# Substitutions in a minibinder against a Faecalibacterium acyl-ACP thioesterase

The target was an acyl-ACP thioesterase from Faecalibacterium.

Target sequence: MDYPSFYTEQITLQEGDVDYRGLMRPSALLRHAEHMATAHAVTLGMDKAFYSQRNLVYLVGRQAFRFVRVPAMYDKVVLVTYPERNRRGANKRVMVMRTPEGEELAWVDTRWTLVDTTCAKIVRHVPEEIDHHWNPEVEWELSQLVPKAETLTPAGIRKAGYSVCDTNRHINNAAYLDVACDALPLALLDQGPIRSAAIKYHRQVPMGEEMELFYGPAAGKDGDGWYVMGRREDKAAFELFCQF

Starting binder sequence: MKKPLTLEEVIKLFKKEGLIPAAKEAVKLFGITIVEFEQFVLNEYKKDPKGFTLEKALKSLKKQLE

The predicted pose of the binder on its target:
């Protein structure tokens, strides 16, 4: 059976998708990317029940994004998601955002890992019913490296409150971008929208718990930027590198 | 200016290298945007998920544009 190796939707950006500048916030971009991945799977009959019945789950370990141009409130955009072929339980999936005319505005490179929920281990031999003939190579690719700052500035304590948690009762993966923006000085945010970032997810932060936030300047391969991390119980919960 | 691939060459490219390279050539062959192409293919899948193939979708698109 052939599967479409992509899924696409057209949307109009809403007030909830933009920040104080009226420009699409990074958390909204990542939230739409998560939706597109889920919608693609549902279209193919591989919904949440399909995976849970098999004691399987895809988890996000890392992702990155880049804007060529940040769209504004009420702009119409077209989202398309492209999964890459599974390799030993690891799966690259890219969402591309375009204007309706086809101009690329942004993309998100998400690295999914298939996990056996009975033992919490990576599934390296993907079952045939999940081993799809996806795209052999998806050409959009972003560095997943998070360059660390040598000097960290404390940015306070963040509680995993109502606004950042999802149905899994911990901080939503996309919401970490808002957490990171809240940790950065407003003067940095005022320079312009974040144009790119890479994030690693190390440990979940359950609802009601707290983490310490830190930030500092860091040097990336394509230029300088800012590192943000959250620490919980003396271990990293997430690490992020972003550029303006 | 490069000559667009034929439909048969696009289908062969799809089988060898997957959808993304094939779609780039398909849009050249059909003279449409990538957005229009992907929306068309997804709609063809939704009409008949069990019978869908990219080859059938490409042939249907060719017929509609003739």
């Amino acid at each position: 059976m052939d599967y479409p190796s992509f899924y696409t939707e057209q949307i109009t950006l809403q007030e909830g998708d933009v920040d104080y500048r009226g420009l699409m916030r990074p958390s909204a971009l990542l939230r739409h990317a998560e939706h597109m991945a889920t919608a693609h799977a549902v279209t193919l009959g591989m919904d949440k029940a399909f995976y849970s019945q098999r004691n399987l789950v895809y988890l996000v370990g890392r992702q990155a994004f880049r804007f060529v141009r940040v769209p504004a409130m009420y702009d119409k955009v077209v989202l398309v998601t492209y999964p890459e072929r599974n390799r030993r339980g690891a799966n690259k999936r890219v969402m591309v955002m375009r204007t309706p005319e086809g101009e690329e505005l942004a993309w998100v490179d998400t690295r999914w890992t298939l996990v056996d929920t009975t033992c919490a281990k990576i599934v390296r031999h993907v079952p045939e019913e999940i081993d799809h003939h996806w795209n052999p190579e998806v050409e959009w690719e972003l560095s997943q490296l998070v360059p660390k700052a040598e000097t960290l500035t404390p940015a306070g304590i963040r509680k995993a409150g109502y606004s950042v948690c999802d149905t899994n009762r911990h901080i939503n993966n996309a919401a970490y971008l808002d957490v990171a923006c809240d940790a950065l000085p407003l003067a940095l945010l005022d320079q312009g929208p974040i144009r790119s970032a890479a994030i690693k997810y190390h440990r979940q932060v359950p609802m009601g718990e707290e983490m310490e936030l830190f930030y500092g300047p860091a040097a990336g391969k394509d230029g300088d930027g800012w590192y943000v991390m959250g620490r919980r119980e003396d271990k990293a919960a997430f690490e992020l590198f972003c550029q303006f | 200016m490069k000559k667009p691939l034929t439909l048969e060459e696009v289908i062969k490219l799809f089988k060898k290298e997957g959808l993304i390279p094939a779609a780039k050539e398909a849009v050249k062959l059909f003279g449409i945007t990538i957005v229009e192409f992907e929306q068309f293919v997804l709609n063809e899948y939704k009409k008949d998920p069990k019978g869908f193939t990219l080859e059938k979708a490409l042939k249907s698109l060719k017929k509609q544009l003739e």

All structures and binding outcomes described here came from computation, and none was measured in an experiment.

## Trial 1: I34P

The substitution I34P was predicted to impair binding severely. In the starting design, Ile34 in the binder's third helix rested against the target's Arg98, but the proline variant could not be placed reliably on the target. Proline lacks the backbone NH that a helix uses for hydrogen bonding, so it may have distorted this helix.

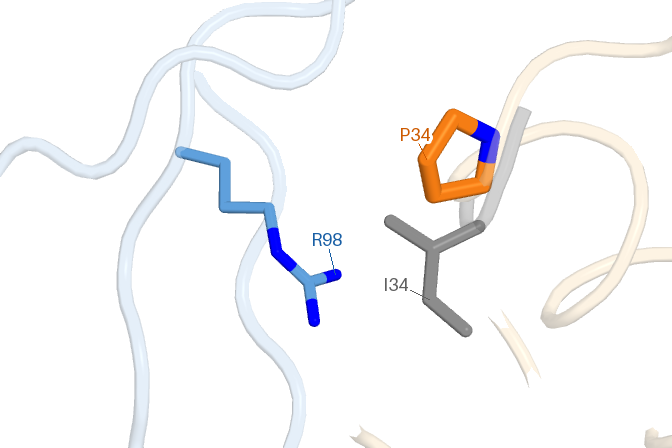
I34P beside the target's Arg98, with the old side chain in gray, the new one in orange and the target residue in blue. Throughout, dashed lines are the polar contacts of just the one model drawn; the discussion ignores those that don't recur across predictions.

## Trial 2: G18V

With G18V, the modelled interaction became much weaker. Gly18, in a binder loop, only grazed the target's Pro136, and the variant had no dependable bound structure. Glycine can adopt backbone angles that strain a branched residue like valine, so the loop's shape perhaps mattered more than its contact.

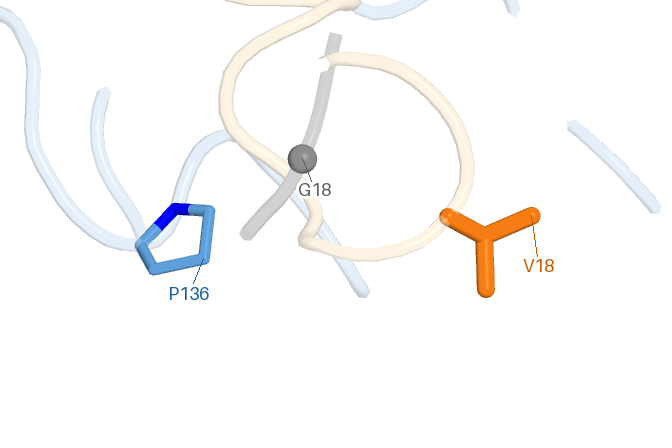
G18V near the target's Pro136, with the variant laid onto the earlier design's pose.

## Trial 3: E38A and Y45W

Combining E38A and Y45W in helix 3 made the design far less likely to bind, by the model. Binder Glu38 had touched the target's Phe6, hydrogen-bonded to its Tyr82 and formed a salt bridge with its Arg98. Binder Tyr45 had met target residues Pro4, Thr43 and Leu44. No convincing complex emerged for the variant. Alanine can make neither of glutamate's polar bonds, a plausible cause, although this trial did not separate the substitutions.

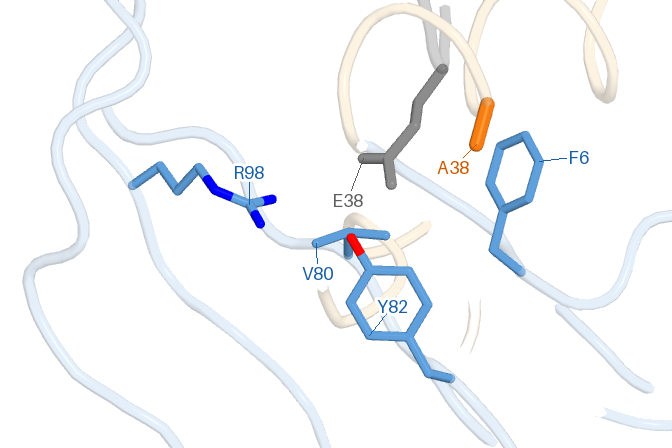
E38A overlaid on the earlier pose, with target residues Phe6, Val80, Tyr82 and Arg98.

## Trial 4: I20E

I20E was predicted to be very harmful. Ile20, in binder helix 2, had nestled among the target's Tyr82, Asn135, Val138 and Trp140, whereas the variant's placement was uncertain. Burying a charge in these largely nonpolar surroundings was probably costly.

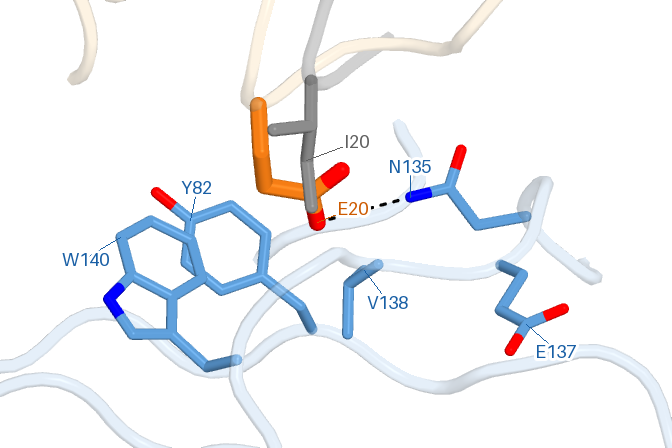
I20E among target residues Tyr82, Asn135, Glu137, Val138 and Trp140.

## Trial 5: V35T and L42M

The modelled interaction weakened when V35T and L42M were made together. In binder helix 3, Val35 had contacted the target's Val78, and Leu42 its Tyr7. Threonine adds polarity and methionine adds flexibility, but without a trustworthy structure for the variant, neither could be singled out.

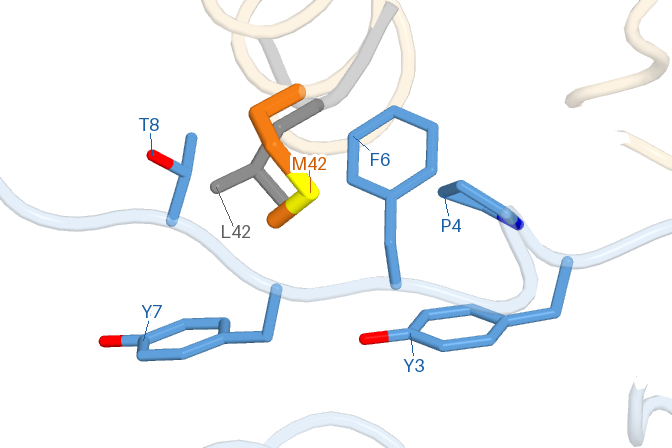
L42M with target residues Tyr3, Pro4, Phe6, Tyr7 and Thr8.

## Trial 6: V35L and F52W

Together, V35L and F52W were predicted to impair binding greatly, so the starting sequence remained the best design so far. Binder Val35 had lain against the target's Val78, and the binder's loop residue Phe52 against its Asp2 and Pro4. Both replacements were larger and may have caused crowding, but the model found no reliable arrangement in which to check this.

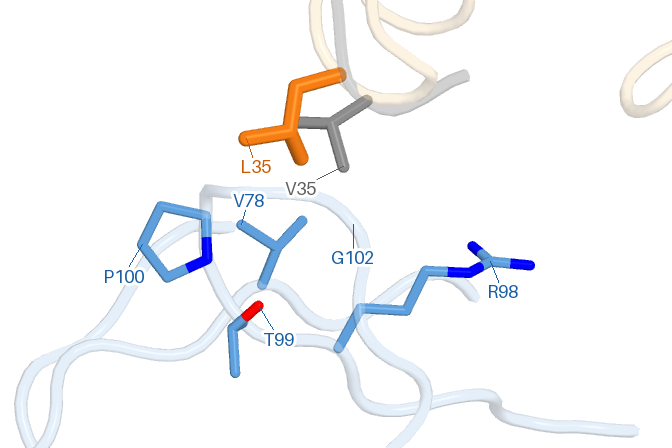
V35L near target residues Val78, Arg98, Thr99, Pro100 and Gly102.

## Trial 7: F14Y

With F14Y, the modelled interaction became much stronger. Phe14, in binder helix 1, had made no consistent contact with the target. Tyr14 touched the target's Asp2 and hydrogen-bonded to it, while binder Ile20 lost contact with target Trp140. Tyrosine differs from phenylalanine only by a hydroxyl, so the new bond was the likely source of the gain. F14Y was carried forward.

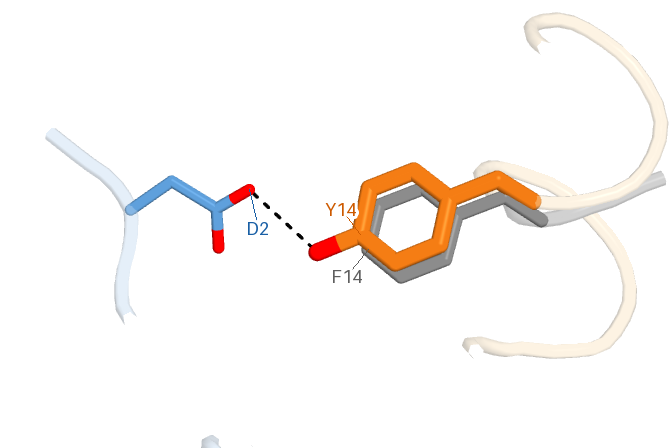
F14Y beside the target's Asp2.

## Trial 8: E38L and L42K

The pair E38L and L42K was predicted to be very harmful compared with the best design so far. Leucine removed the binder carboxylate that had bonded to the target's Tyr82 and Arg98. Lysine put a charge where binder Leu42 had lain along target residues Phe6, Tyr7 and Thr8. Either change could explain why no credible complex was obtained.

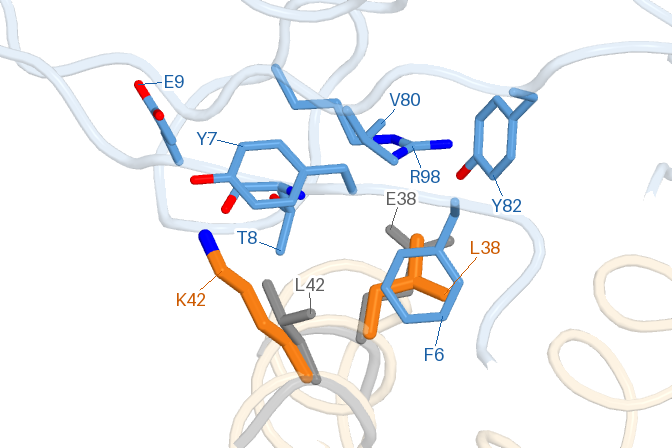
L42K and E38L overlaid on the earlier pose, with target residues including Phe6, Tyr7, Thr8, Tyr82 and Arg98.

## Trial 9: E38R and Y45W

By the model, a variant carrying E38R and Y45W was far less likely to bind. Its position on the target was unresolved. Reversing the charge of binder residue 38 would turn attraction to the target's Arg98 into repulsion. This was a plausible cause, though the larger ring at binder position 45, previously near target Pro4, was not tested separately here.

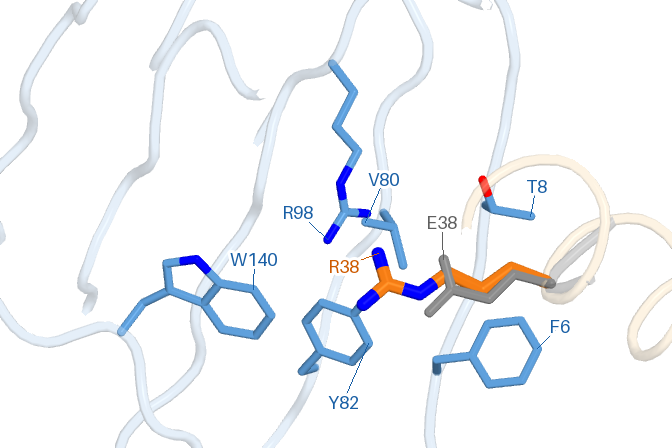
E38R superimposed on the earlier pose, with target residues including Phe6, Tyr82 and Arg98.

## Trial 10: I20V

I20V was predicted to impair binding sharply. Binder Ile20 had reached the target's Tyr82, Asn135 and Val138. Valine kept Tyr82 and picked up target Trp140, but lost Asn135 and Val138. Since valine is just one carbon smaller, this site appeared to need sufficient reach as well as hydrophobicity.

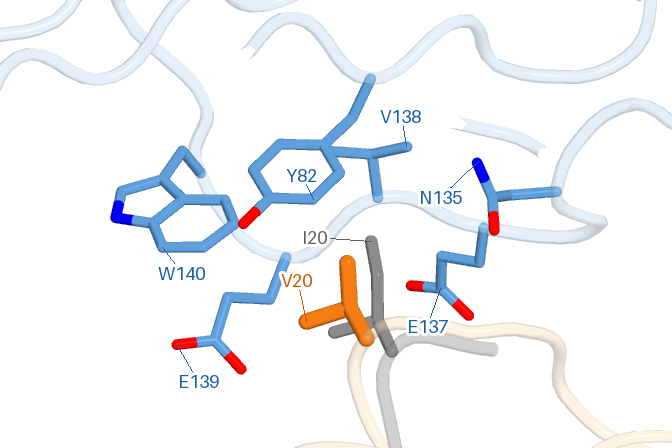
I20V among target residues including Tyr82, Asn135, Val138 and Trp140.

## Trial 11: L54R

L54R weakened the modelled interaction. Leu54, in binder helix 4, had hydrogen-bonded through its backbone to the target's Asp2. Arginine kept that bond and added a salt bridge to Asp2 and a hydrogen bond to the backbone of target Tyr3. Among other shifts, however, binder Tyr14 lost its hydrogen bond to Asp2, and binder Thr53 no longer touched that residue. Arginine may have competed with more useful partners for the same aspartate.

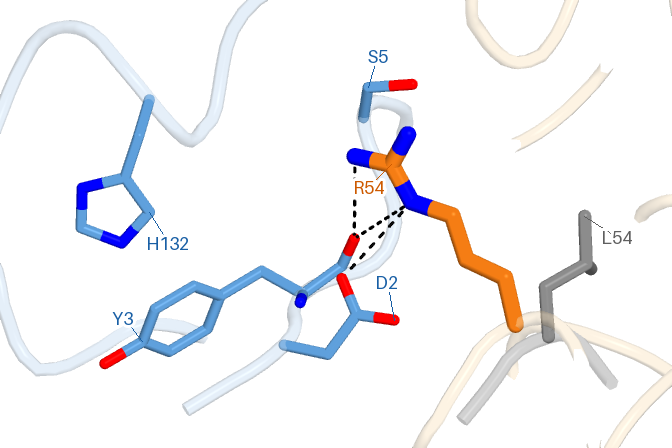
L54R with target residues Asp2, Tyr3, Ser5 and His132.

## Trial 12: Y14N

After Y14N, the design was less likely to bind, by the model. Binder Asn14 made no lasting target contact, although binder Ile20 regained target Trp140. Asparagine can donate hydrogen bonds, but was presumably too short to reach the target's Asp2. Tyr14 was retained.

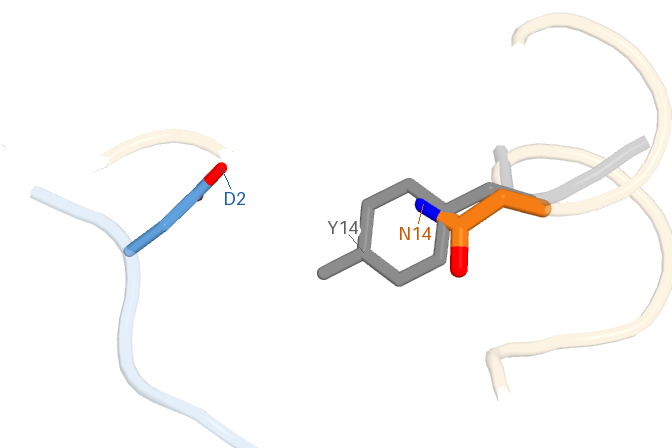
Y14N beside the target's Asp2.

## Trial 13: L42Q and F52W

Together, L42Q and F52W were predicted to improve binding, and both were carried forward. Binder Gln42 preserved leucine's contacts with the target's Phe6, Tyr7 and Thr8 and added a hydrogen bond to the Thr8 backbone. Binder Trp52 covered target Asp2, Tyr3 and Pro4 as phenylalanine had, though a backbone hydrogen bond to Asp2 disappeared. Binder Val35 also gained contact with target Arg98.

An amide suits an exposed strand backbone, but neither substitution could be credited alone. F52W had also appeared in trial 6, with a different partner and background, which showed how little a pair reveals about each member.

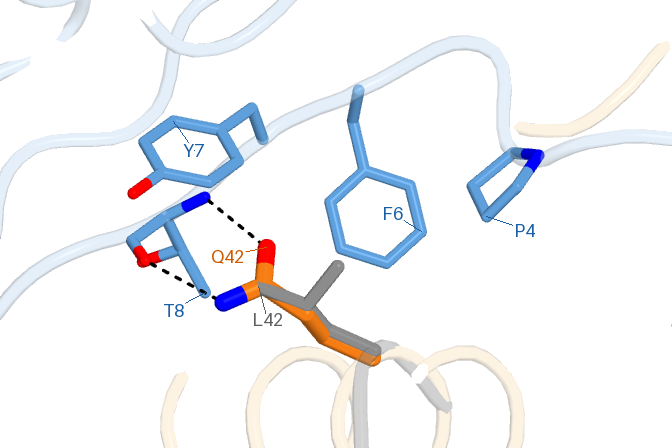
L42Q with target residues Pro4, Phe6, Tyr7 and Thr8.

## Trial 14: L19F

L19F was predicted to be helpful and joined the best design so far. In binder helix 2, Leu19 had touched only the target's Phe6, whereas phenylalanine also reached its Tyr82. The broader aromatic contact apparently outweighed the loss of the salt bridge between binder Glu38 and target Arg98.

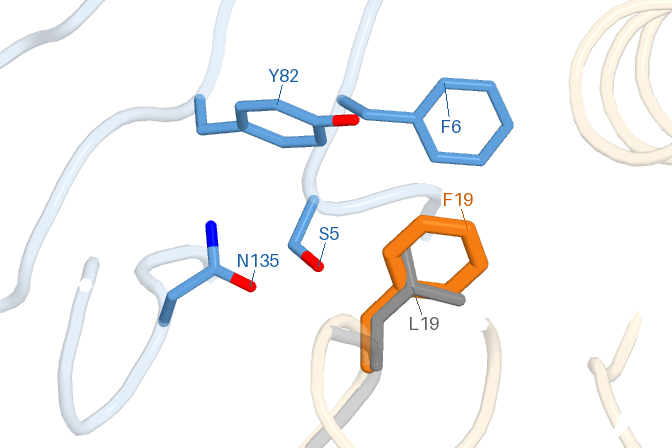
L19F near target residues Ser5, Phe6, Tyr82 and Asn135.

## Trial 15: F19T

The modelled interaction grew weaker with F19T. Binder Thr19 still touched the target's Phe6 but no longer its Tyr82, and binder Gln42 lost contact with Phe6. The salt bridge from binder Glu38 to target Arg98 returned, again suggesting that a large ring at position 19 was worth more than that bridge. Phe19 stayed.

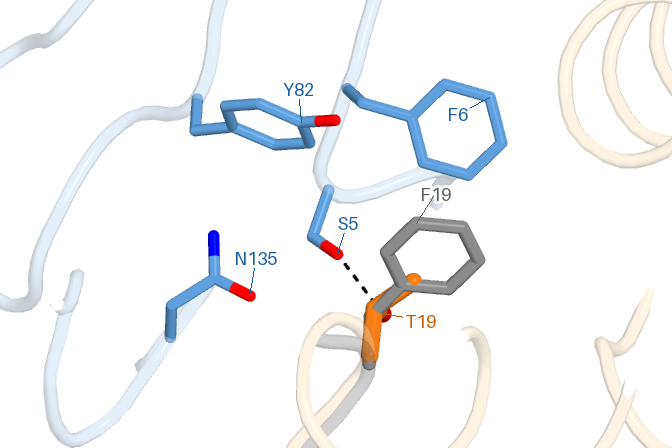
F19T near target residues Ser5, Phe6, Tyr82 and Asn135.

## Trial 16: Y45W

Alone, Y45W was predicted to be harmless, with no clear benefit, and was not kept. Binder Tyr45 had contacted the target's Tyr3 and Pro4, while tryptophan met its Pro4, Thr43 and Leu44. This seemingly even trade pointed to the replacement of binder Glu38 as the problem in trials 3 and 9, although their backgrounds differed.

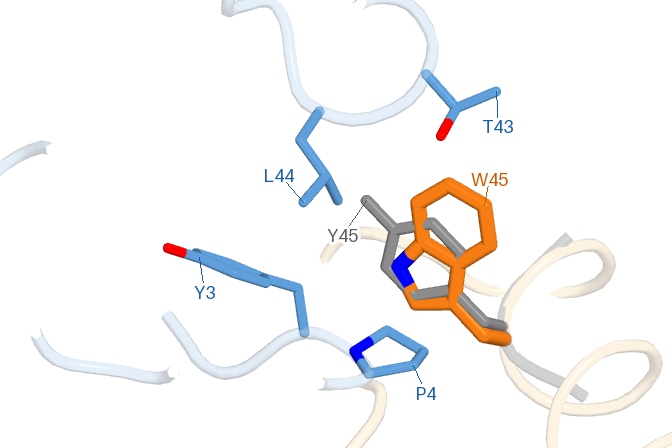
Y45W with target residues Tyr3, Pro4, Thr43 and Leu44.

## The best design and what the predictions favored

The best design overall carried F14Y, L19F, L42Q and F52W, and its modelled interaction was far stronger than that of the starting design.

Final binder sequence: MKKPLTLEEVIKLYKKEGFIPAAKEAVKLFGITIVEFEQFVQNEYKKDPKGWTLEKALKSLKKQLE

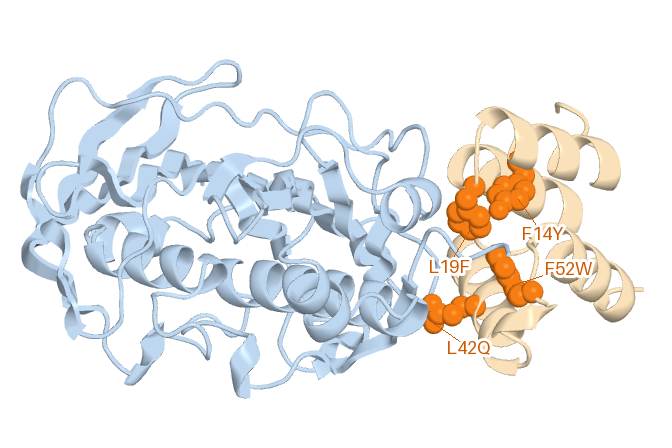
The whole final complex, with the target in pale blue, the binder in pale orange and the side chains that differ from the start as orange spheres.

Around the target's Phe6 and Tyr82, the predictions favored an aromatic ring at binder position 19, isoleucine at 20 and glutamate at 38, although Glu38 was only ever replaced in paired substitutions. At the target's Asp2, they favored binder Tyr14, which combined reach with a hydrogen-bond donor. Binder Gln42 and Trp52 were favored as a pair along the target's N-terminal stretch, and binder position 45 accepted either tyrosine or tryptophan.

The predictions argued against proline at binder position 34, valine in place of Gly18, small polar residues at 14 or 19, a charged or shorter side chain at 20, and arginine at 54, where added contacts came at the expense of existing ones.